Editing a minibinder against a Paenibacillus nucleoside 2-deoxyribosyltransferase

The starting design is a helical minibinder of 94 residues, set against nucleoside 2-deoxyribosyltransferase from Paenibacillus.

Target sequence: MLNVVVLGFAMEPLEGFPDIVWASHDSSTASDLSNREYALIIEKVIMQADAVLVNLDVDALTSTEVVIMHHAYIHKKPIMGVGFREKEPVIEEMVSKRVVDLDAAVVHMRTHYTVISSG

Starting design: SRERRALRRVLRRNRRLLIRSVRLVLSSPDDPASLREIRRNMREIFREIRRDPDAAAAFSRNMGNSAEIVEESGDDDFLIRVVTALYFLWRQLQ

Predicted starting complex, target first:
């Protein structure tokens, strides 16, 4: 089962793909975890992820989203971008694959990132 | 949606079990006693989700068959992935 960190997508479109476990950072300040604990669990989910999926058609990525992308980049996690809106050079460098929409992203990940497990 | 709200309510009622499990994942993921406690907590959460059909539907859409895999296997790495994923689902439902 693929584990994908997702940035810039609402929850509803993702529910069409239940064979993928989606982890979405939110900007909510209401949390039962301390800031340190939240930062640590974000690092853990990035390290467990098979890929990061980012919506490049948003007006701006938040600082936390850029930090998540950077953590994924330095740990050699694939970062797939949805959309073709030009981004600043640092963001462009971190995105290793671009696709036109979410459906195309899911097809690509299923084809290239799925490990066929033996029973 | 009604199904998301149902799942949110079940997770809210069990949030202490979920947060405790997350803290164990962060502090002592290799400790057998911690892993046993995590499994007990997650089994309780899964049971509560199954008792509410609307919550179970929302869980299945977001987590697939993760609960069955956790309960049927002794795979501690998968258990930890499910705890982590469920925590982020809990945050998305807020």
């Amino acid at each position: 089962m693929l584990n994908v960190v997702v940035l810039g997508f609402a929850m509803e479109p993702l529910e069409g793909f239940p064979d993928i476990v989606w982890a979405s950072h939110d900007s909510s300040t209401a949390s039962d975890l301390s800031n340190r604990e939240y930062a640590l669990i974000i690092e853990k989910v990035i390290m467990q992820a098979d890929a990061v999926l980012v919506n490049l058609d948003v007006d701006a990525l938040t600082s936390t989203e850029v930090v998540i992308m950077h953590h994924a980049y330095i740990h050699k996690k694939p970062i797939m971008g949805v959309g073709f809106r030009e981004k600043e050079p640092v963001i462009e460098e971190m995105v290793s694959k671009r696709v036109v929409d979410l459906d195309a992203a899911v097809v690509h990940m299923r084809t290239h990132y799925t490990v066929i497990s033996s029973g | 949606s009604r199904e998301r709200r149902a799942l949110r309510r079940v997770l809210r009622r069990n949030r202490r079990l979920l947060i405790r499990s997350v803290r164990l994942v962060l502090s002592s993921p290799d400790d057998p006693a911690s892993l046993r406690e995590i499994r007990r907590n997650m089994r309780e959460i899964f049971r509560e989700i199954r008792r509410d059909p609307d919550a179970a539907a929302a869980f299945s859409r977001n987590m697939g068959n993760s609960a069955e895999i956790v309960e049927e296997s002794g795979d501690d790495d998968f258990l930890i992935r499910v705890v982590t994923a469920l925590y982020f689902l809990w945050r998305q439902l807020q």

The binder rests mainly on its first and fifth helices. From the first, Val22 and Leu26 cover the target's Ile41, while Arg4 and Arg23 pair with target glutamates. From the fifth, Thr84, Tyr87 and Phe88 lie along the target helix carrying Tyr38, Ile41 and Val45.

Nothing here has been assayed: every structure and every effect on binding is a model's prediction. Each design is compared with the parent sequence, the best one so far.

Is the design with Arg4 to His and Asn65 to Phe predicted to be a stronger binder? No, a much weaker one. Arg4 forms salt bridges with the target's Glu12 and Glu15, whereas His4 keeps only a hydrogen bond to Glu15 and contact with Met11. Phe65 adds packing on target Met1 and Val21. Lost charge pairing or new bulk could be responsible, and neither edit is kept.

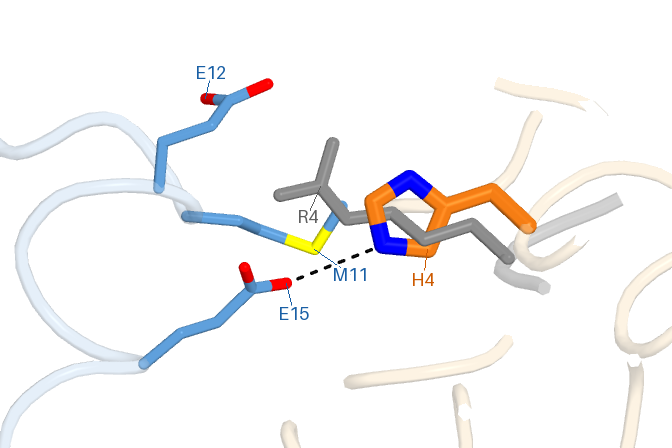
Arg4 to His beside target Met11, Glu12 and Glu15, with the old side chain gray, the new one orange and the target's residues blue. These views use one predicted model apiece and draw its polar contacts as dashes; the text goes by what most predictions agree on, which may be fewer bonds.

True or false: Arg81 to Phe with Gln92 to Arg weakens predicted binding? False, it becomes far stronger. Arg81 reaches only the target's Asn3 and Gln48, but Phe81 also settles against Val4, Val5, Val21, Ala23, Val45 and Ala49, a largely nonpolar pocket that should suit a ring. Arg92 retains the glutamine's contacts with target Met11 and Ser24, reaches Asp26, and hydrogen bonds to Ser24 and the Phe9 backbone. Either edit or both may supply the gain, and this design becomes the parent sequence.

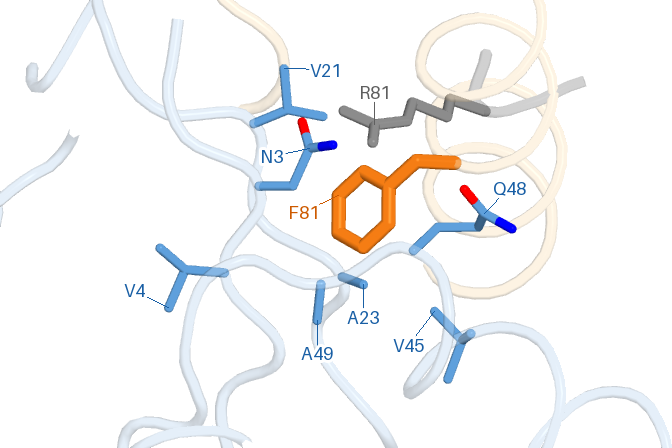
Arg81 to Phe among target Asn3, Val4, Val21, Ala23, Val45, Gln48 and Ala49.

Is the Arg23 to Ala design predicted to bind the target more strongly? No, it appears to bind more weakly. Arg23 makes a salt bridge with the target's Glu37 and a hydrogen bond to the Asp32 backbone. Alanine, short and uncharged, holds no lasting contact, which probably explains the decline. Arginine stays.

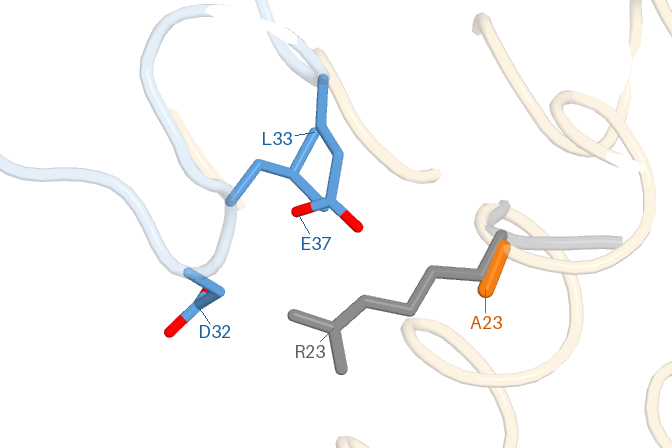
Arg23 to Ala near target Asp32, Leu33 and Glu37.

Does Asn62 to Leu with Arg92 to Leu give better predicted affinity than the parent sequence has? No, about equal affinity. Asn62 only grazes the target, while Leu62 lies against its Met11, Leu14 and Glu15 and makes a backbone hydrogen bond with Trp22. Leu92 still covers target Met11, Ser24 and Asp26, but loses the arginine's hydrogen bonds. A gain may be cancelling a loss, and the pair is not adopted.

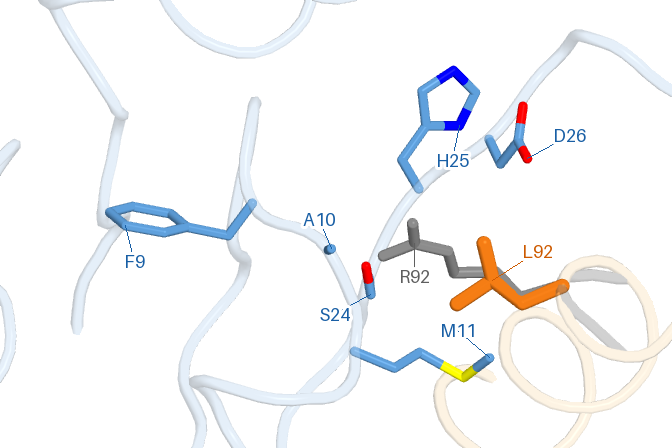
Arg92 to Leu beside target Phe9, Met11, Ser24 and Asp26.

Is the modelled effect of Asp77 to His with Trp90 to Lys on affinity positive, negative or null? Essentially null. His77 adds hydrogen bonds to the target's Gln48, which Asp77 simply rests against. Lys90 replaces tryptophan's hydrogen bond to target Asp32 with a salt bridge. Such polar contacts may gain little over contact with water, and the parent sequence stands.

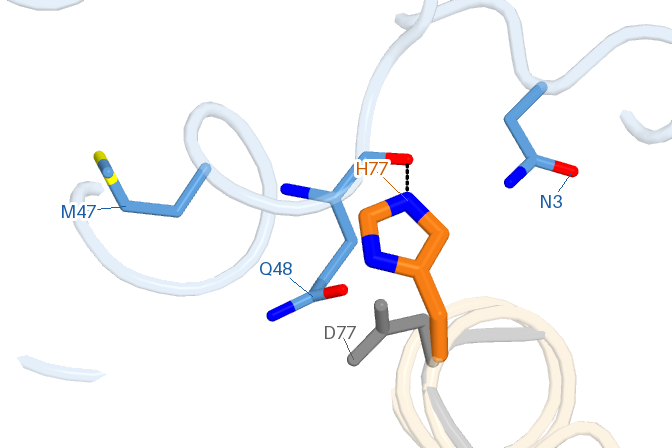
Asp77 to His near target Asn3, Met47 and Gln48.

How does predicted binding fare with Leu26 to Ser and Arg92 to Ser? It is impaired. Leu26 spans the target's Glu37, Leu40 and Ile41, but Ser26 reaches only Glu37. Ser92 loses the arginine's hydrogen bonds and just brushes target Met11 and Asp26. Both serines seem too short for their sites, though the cost cannot be divided between them. Both are dropped.

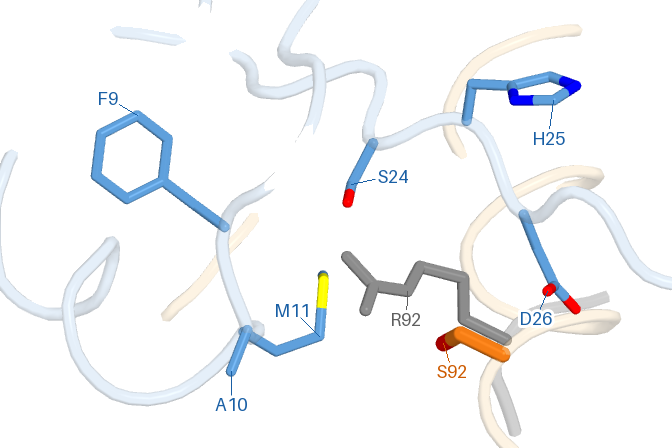
Arg92 to Ser beside target Phe9, Met11, Ser24 and Asp26.

Is the Ile69 to Lys design expected to be a stronger binder? No, it binds about as well in the model. Both side chains touch the target's Met1, and lysine's long hydrocarbon stem can plausibly stand in for isoleucine there. Ile69 remains.

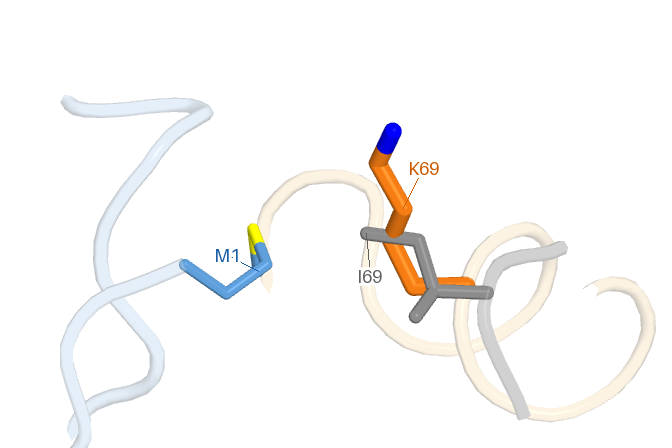
Ile69 to Lys next to target Met1.

True or false: Arg4 to Tyr with Pro29 to Gln makes the binder weaker in the model? False; its binding barely shifts. Tyr4 trades salt bridges to the target's Glu12 and Glu15 for a hydrogen bond to Glu15, and Gln29 loses proline's faint touch on target Lys44. Neither edit is kept. Arg4 thus looks replaceable here, so its lost charge may not explain the earlier drop with His4 and Phe65.

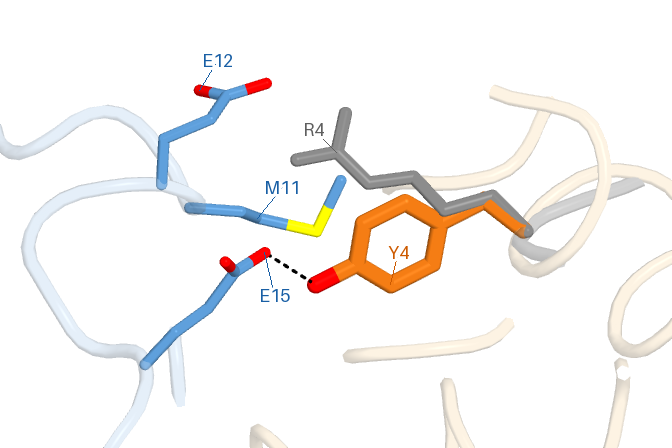
Arg4 to Tyr beside target Met11, Glu12 and Glu15.

Is the Arg92 to Asp design predicted to bind more strongly? No, it appears to bind far more weakly. The hydrogen bonds to the target's Ser24 and Phe9 backbone vanish, along with the packing on Met11, and a negative charge now sits near target Asp26. The binder's Arg4 also loses contacts. Since the design with Leu92 held up without those hydrogen bonds, repulsion and lost packing are the likelier causes. Arg92 stays.

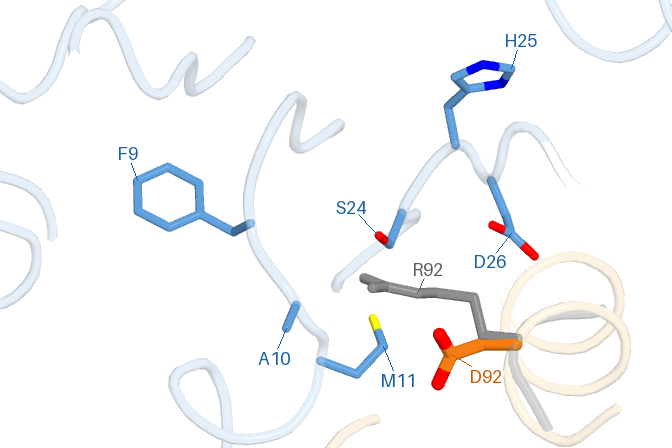
Arg92 to Asp beside target Phe9, Met11, Ser24 and Asp26.

Does Asp77 to Gly with Thr84 to Leu give better computed affinity than the parent sequence has? Yes, better affinity. Leu84 keeps threonine's contacts with the target's Ile41 and Val45 and extends to Lys44, while the binder's Tyr87 and Phe88 also close onto Ile41. Gly77 nearly lets go of target Gln48. Fuller nonpolar cover of the target helix is a plausible reason, though removing the aspartate may also help. Both edits pass into the parent sequence.

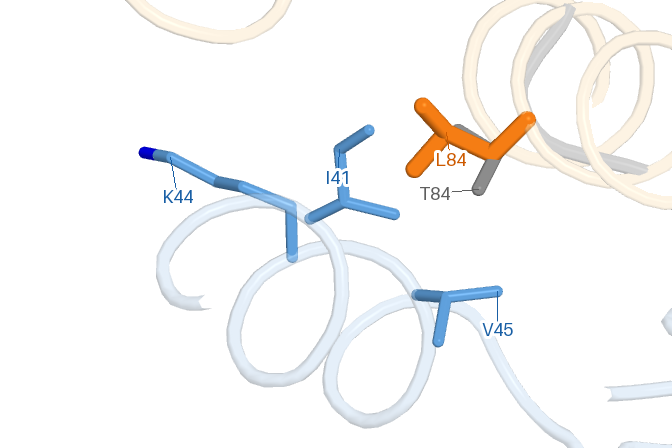
Thr84 to Leu against target Ile41, Lys44 and Val45.

Is the predicted effect of Pro29 to Asp with Phe88 to Ser positive, negative or null? About null. Phe88 lies against the target's Ala23, Ser24, His25, Ile41 and Val45, whereas Ser88 touches only Ser24, hydrogen bonding to its backbone. Asp29 loses proline's slight contact with target Lys44. The contacts do not explain why giving up so much packing costs so little. The parent sequence is unchanged.

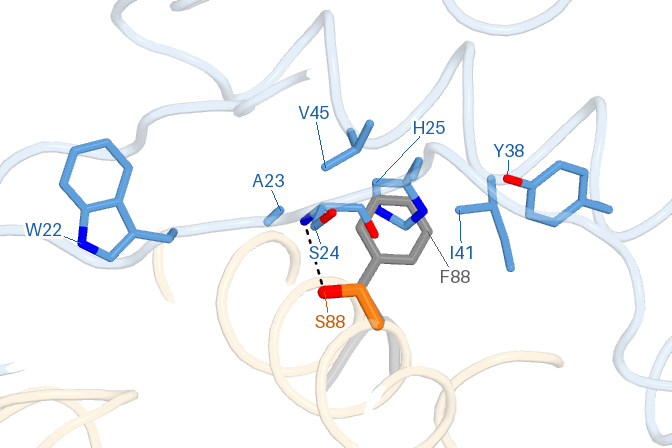
Phe88 to Ser near target Ala23, Ser24, His25, Ile41 and Val45.

What happens to modelled binding with Met63 to Phe? It is essentially unchanged. The ring rests on the target's Val21 as methionine does and finds no new partner, so the extra bulk seems to add little. Met63 is retained.

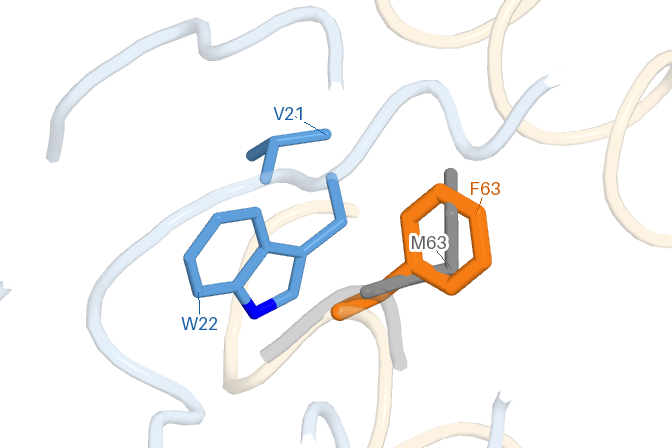
Met63 to Phe beside target Val21 and Trp22.

Is the design with Asn62 to Leu alone predicted to be a stronger binder? Yes, stronger. In this parent sequence, Asn62 makes a backbone hydrogen bond with the target's Trp22. Leu62 instead leans on target Glu15, and the binder's Asn65 gains packing and a backbone hydrogen bond with target Pro18. The benefit may come from this resettling along the target loop. It fits the idea that Leu62 earlier offset a cost from Leu92, although the parent sequence has since changed. Leu62 is carried forward.

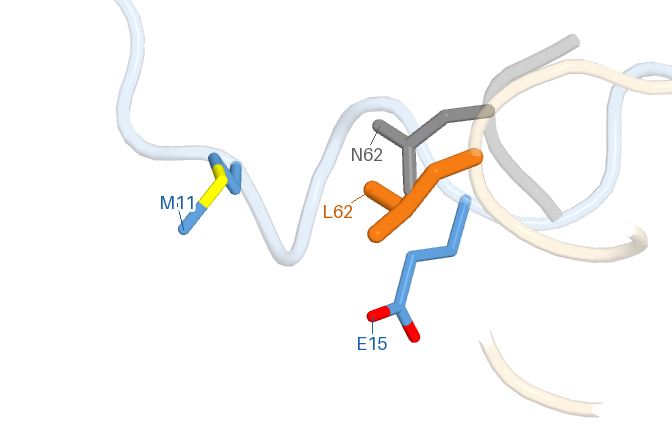
Asn62 to Leu near target Met11 and Glu15.

True or false: Leu26 to Tyr with Gly64 to Leu weakens predicted binding? True, it becomes far weaker. The binder shifts on the target, and neither new side chain finds a steady partner. Leu26's hold on target Glu37, Leu40 and Ile41 is gone, as are the binder's contacts from Asn65 to target Pro18. Tyrosine may be too large for its site, or the binder's loop may need glycine's flexibility. Neither edit is kept.

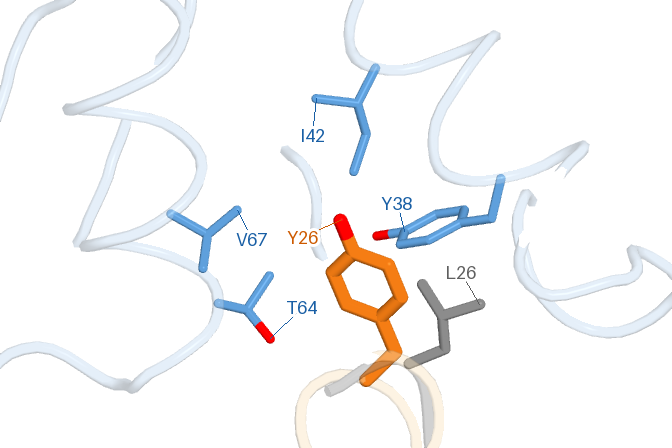
Leu26 to Tyr, with the old binder laid onto the new pose and target Tyr38, Ile42, Thr64 and Val67 drawn.

Is the Phe81 to Tyr design predicted to bind more strongly? No, it appears comparable. The ring stays in its pocket, adding hydrogen bonds to the target backbone at Val4, Val21 and Ala23 but losing packing on Val4, Val5 and Ala49. The new bonds may only repay the cost of burying a hydroxyl. Phe81 stays.

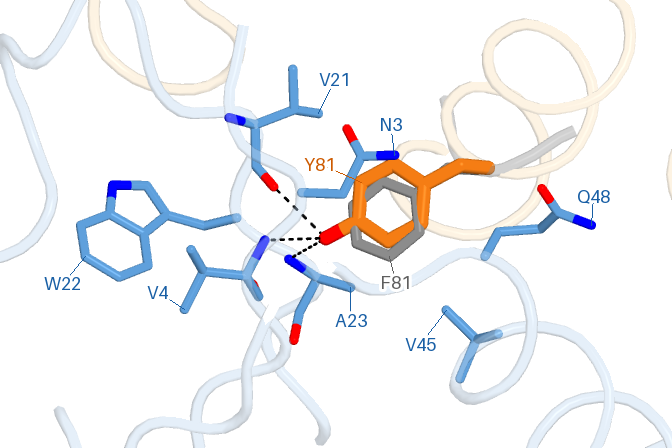
Phe81 to Tyr among target Asn3, Val4, Val21, Ala23, Val45 and Gln48.

Does Phe88 to Leu give better predicted affinity than the parent sequence has? No, about equal affinity. Leu88 keeps the target's Ala23, Ser24 and Ile41, and exchanges His25 and Val45 for Tyr38. As the serine design also suggests, this site does not seem to need a ring. The edit is not adopted.

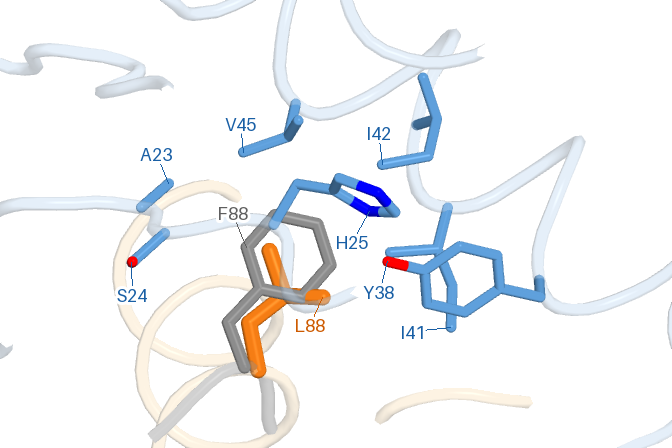
Phe88 to Leu among target Ala23, Ser24, His25, Tyr38, Ile41 and Val45.

The best design overall combines Asn62 to Leu, Asp77 to Gly, Arg81 to Phe, Thr84 to Leu and Gln92 to Arg. It is predicted to bind far more strongly than the starting design, with a confidently modelled interface.

Final design: SRERRALRRVLRRNRRLLIRSVRLVLSSPDDPASLREIRRNMREIFREIRRDPDAAAAFSRLMGNSAEIVEESGDDGFLIFVVLALYFLWRRLQ

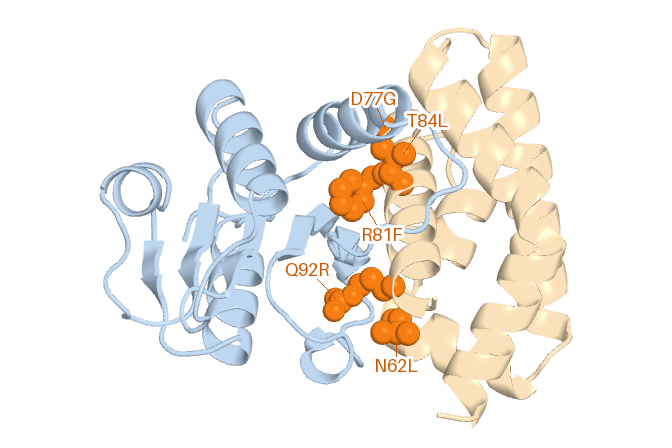
The whole final complex, with the target pale blue, the binder pale orange and the side chains that differ from the start as orange spheres.

For this target, the predictions favor a nonpolar center on the binder's fifth helix: Phe or Tyr at 81 in the pocket lined by target Val21, Ala23 and Val45, and Leu84, introduced together with Gly77, over target Ile41 and Val45. They favor a long side chain at binder position 92, with arginine able both to cover target Met11 and to hydrogen bond nearby. On the flanks, they favor the binder's Arg23 paired with target Glu37, Leu26 on target Leu40 and Ile41, and Leu62 beside target Glu15.

Binder positions 63, 69 and 88 appear tolerant, and extra polar bonds around the rim bring no clear predicted gain. The predictions argue against an acidic residue at binder position 92, next to target Asp26, and against cutting Arg23 back to alanine. They also disfavor serines at 26 and 92, Tyr26 with Leu64, and His4 with Phe65, though each of these is tested only as a pair.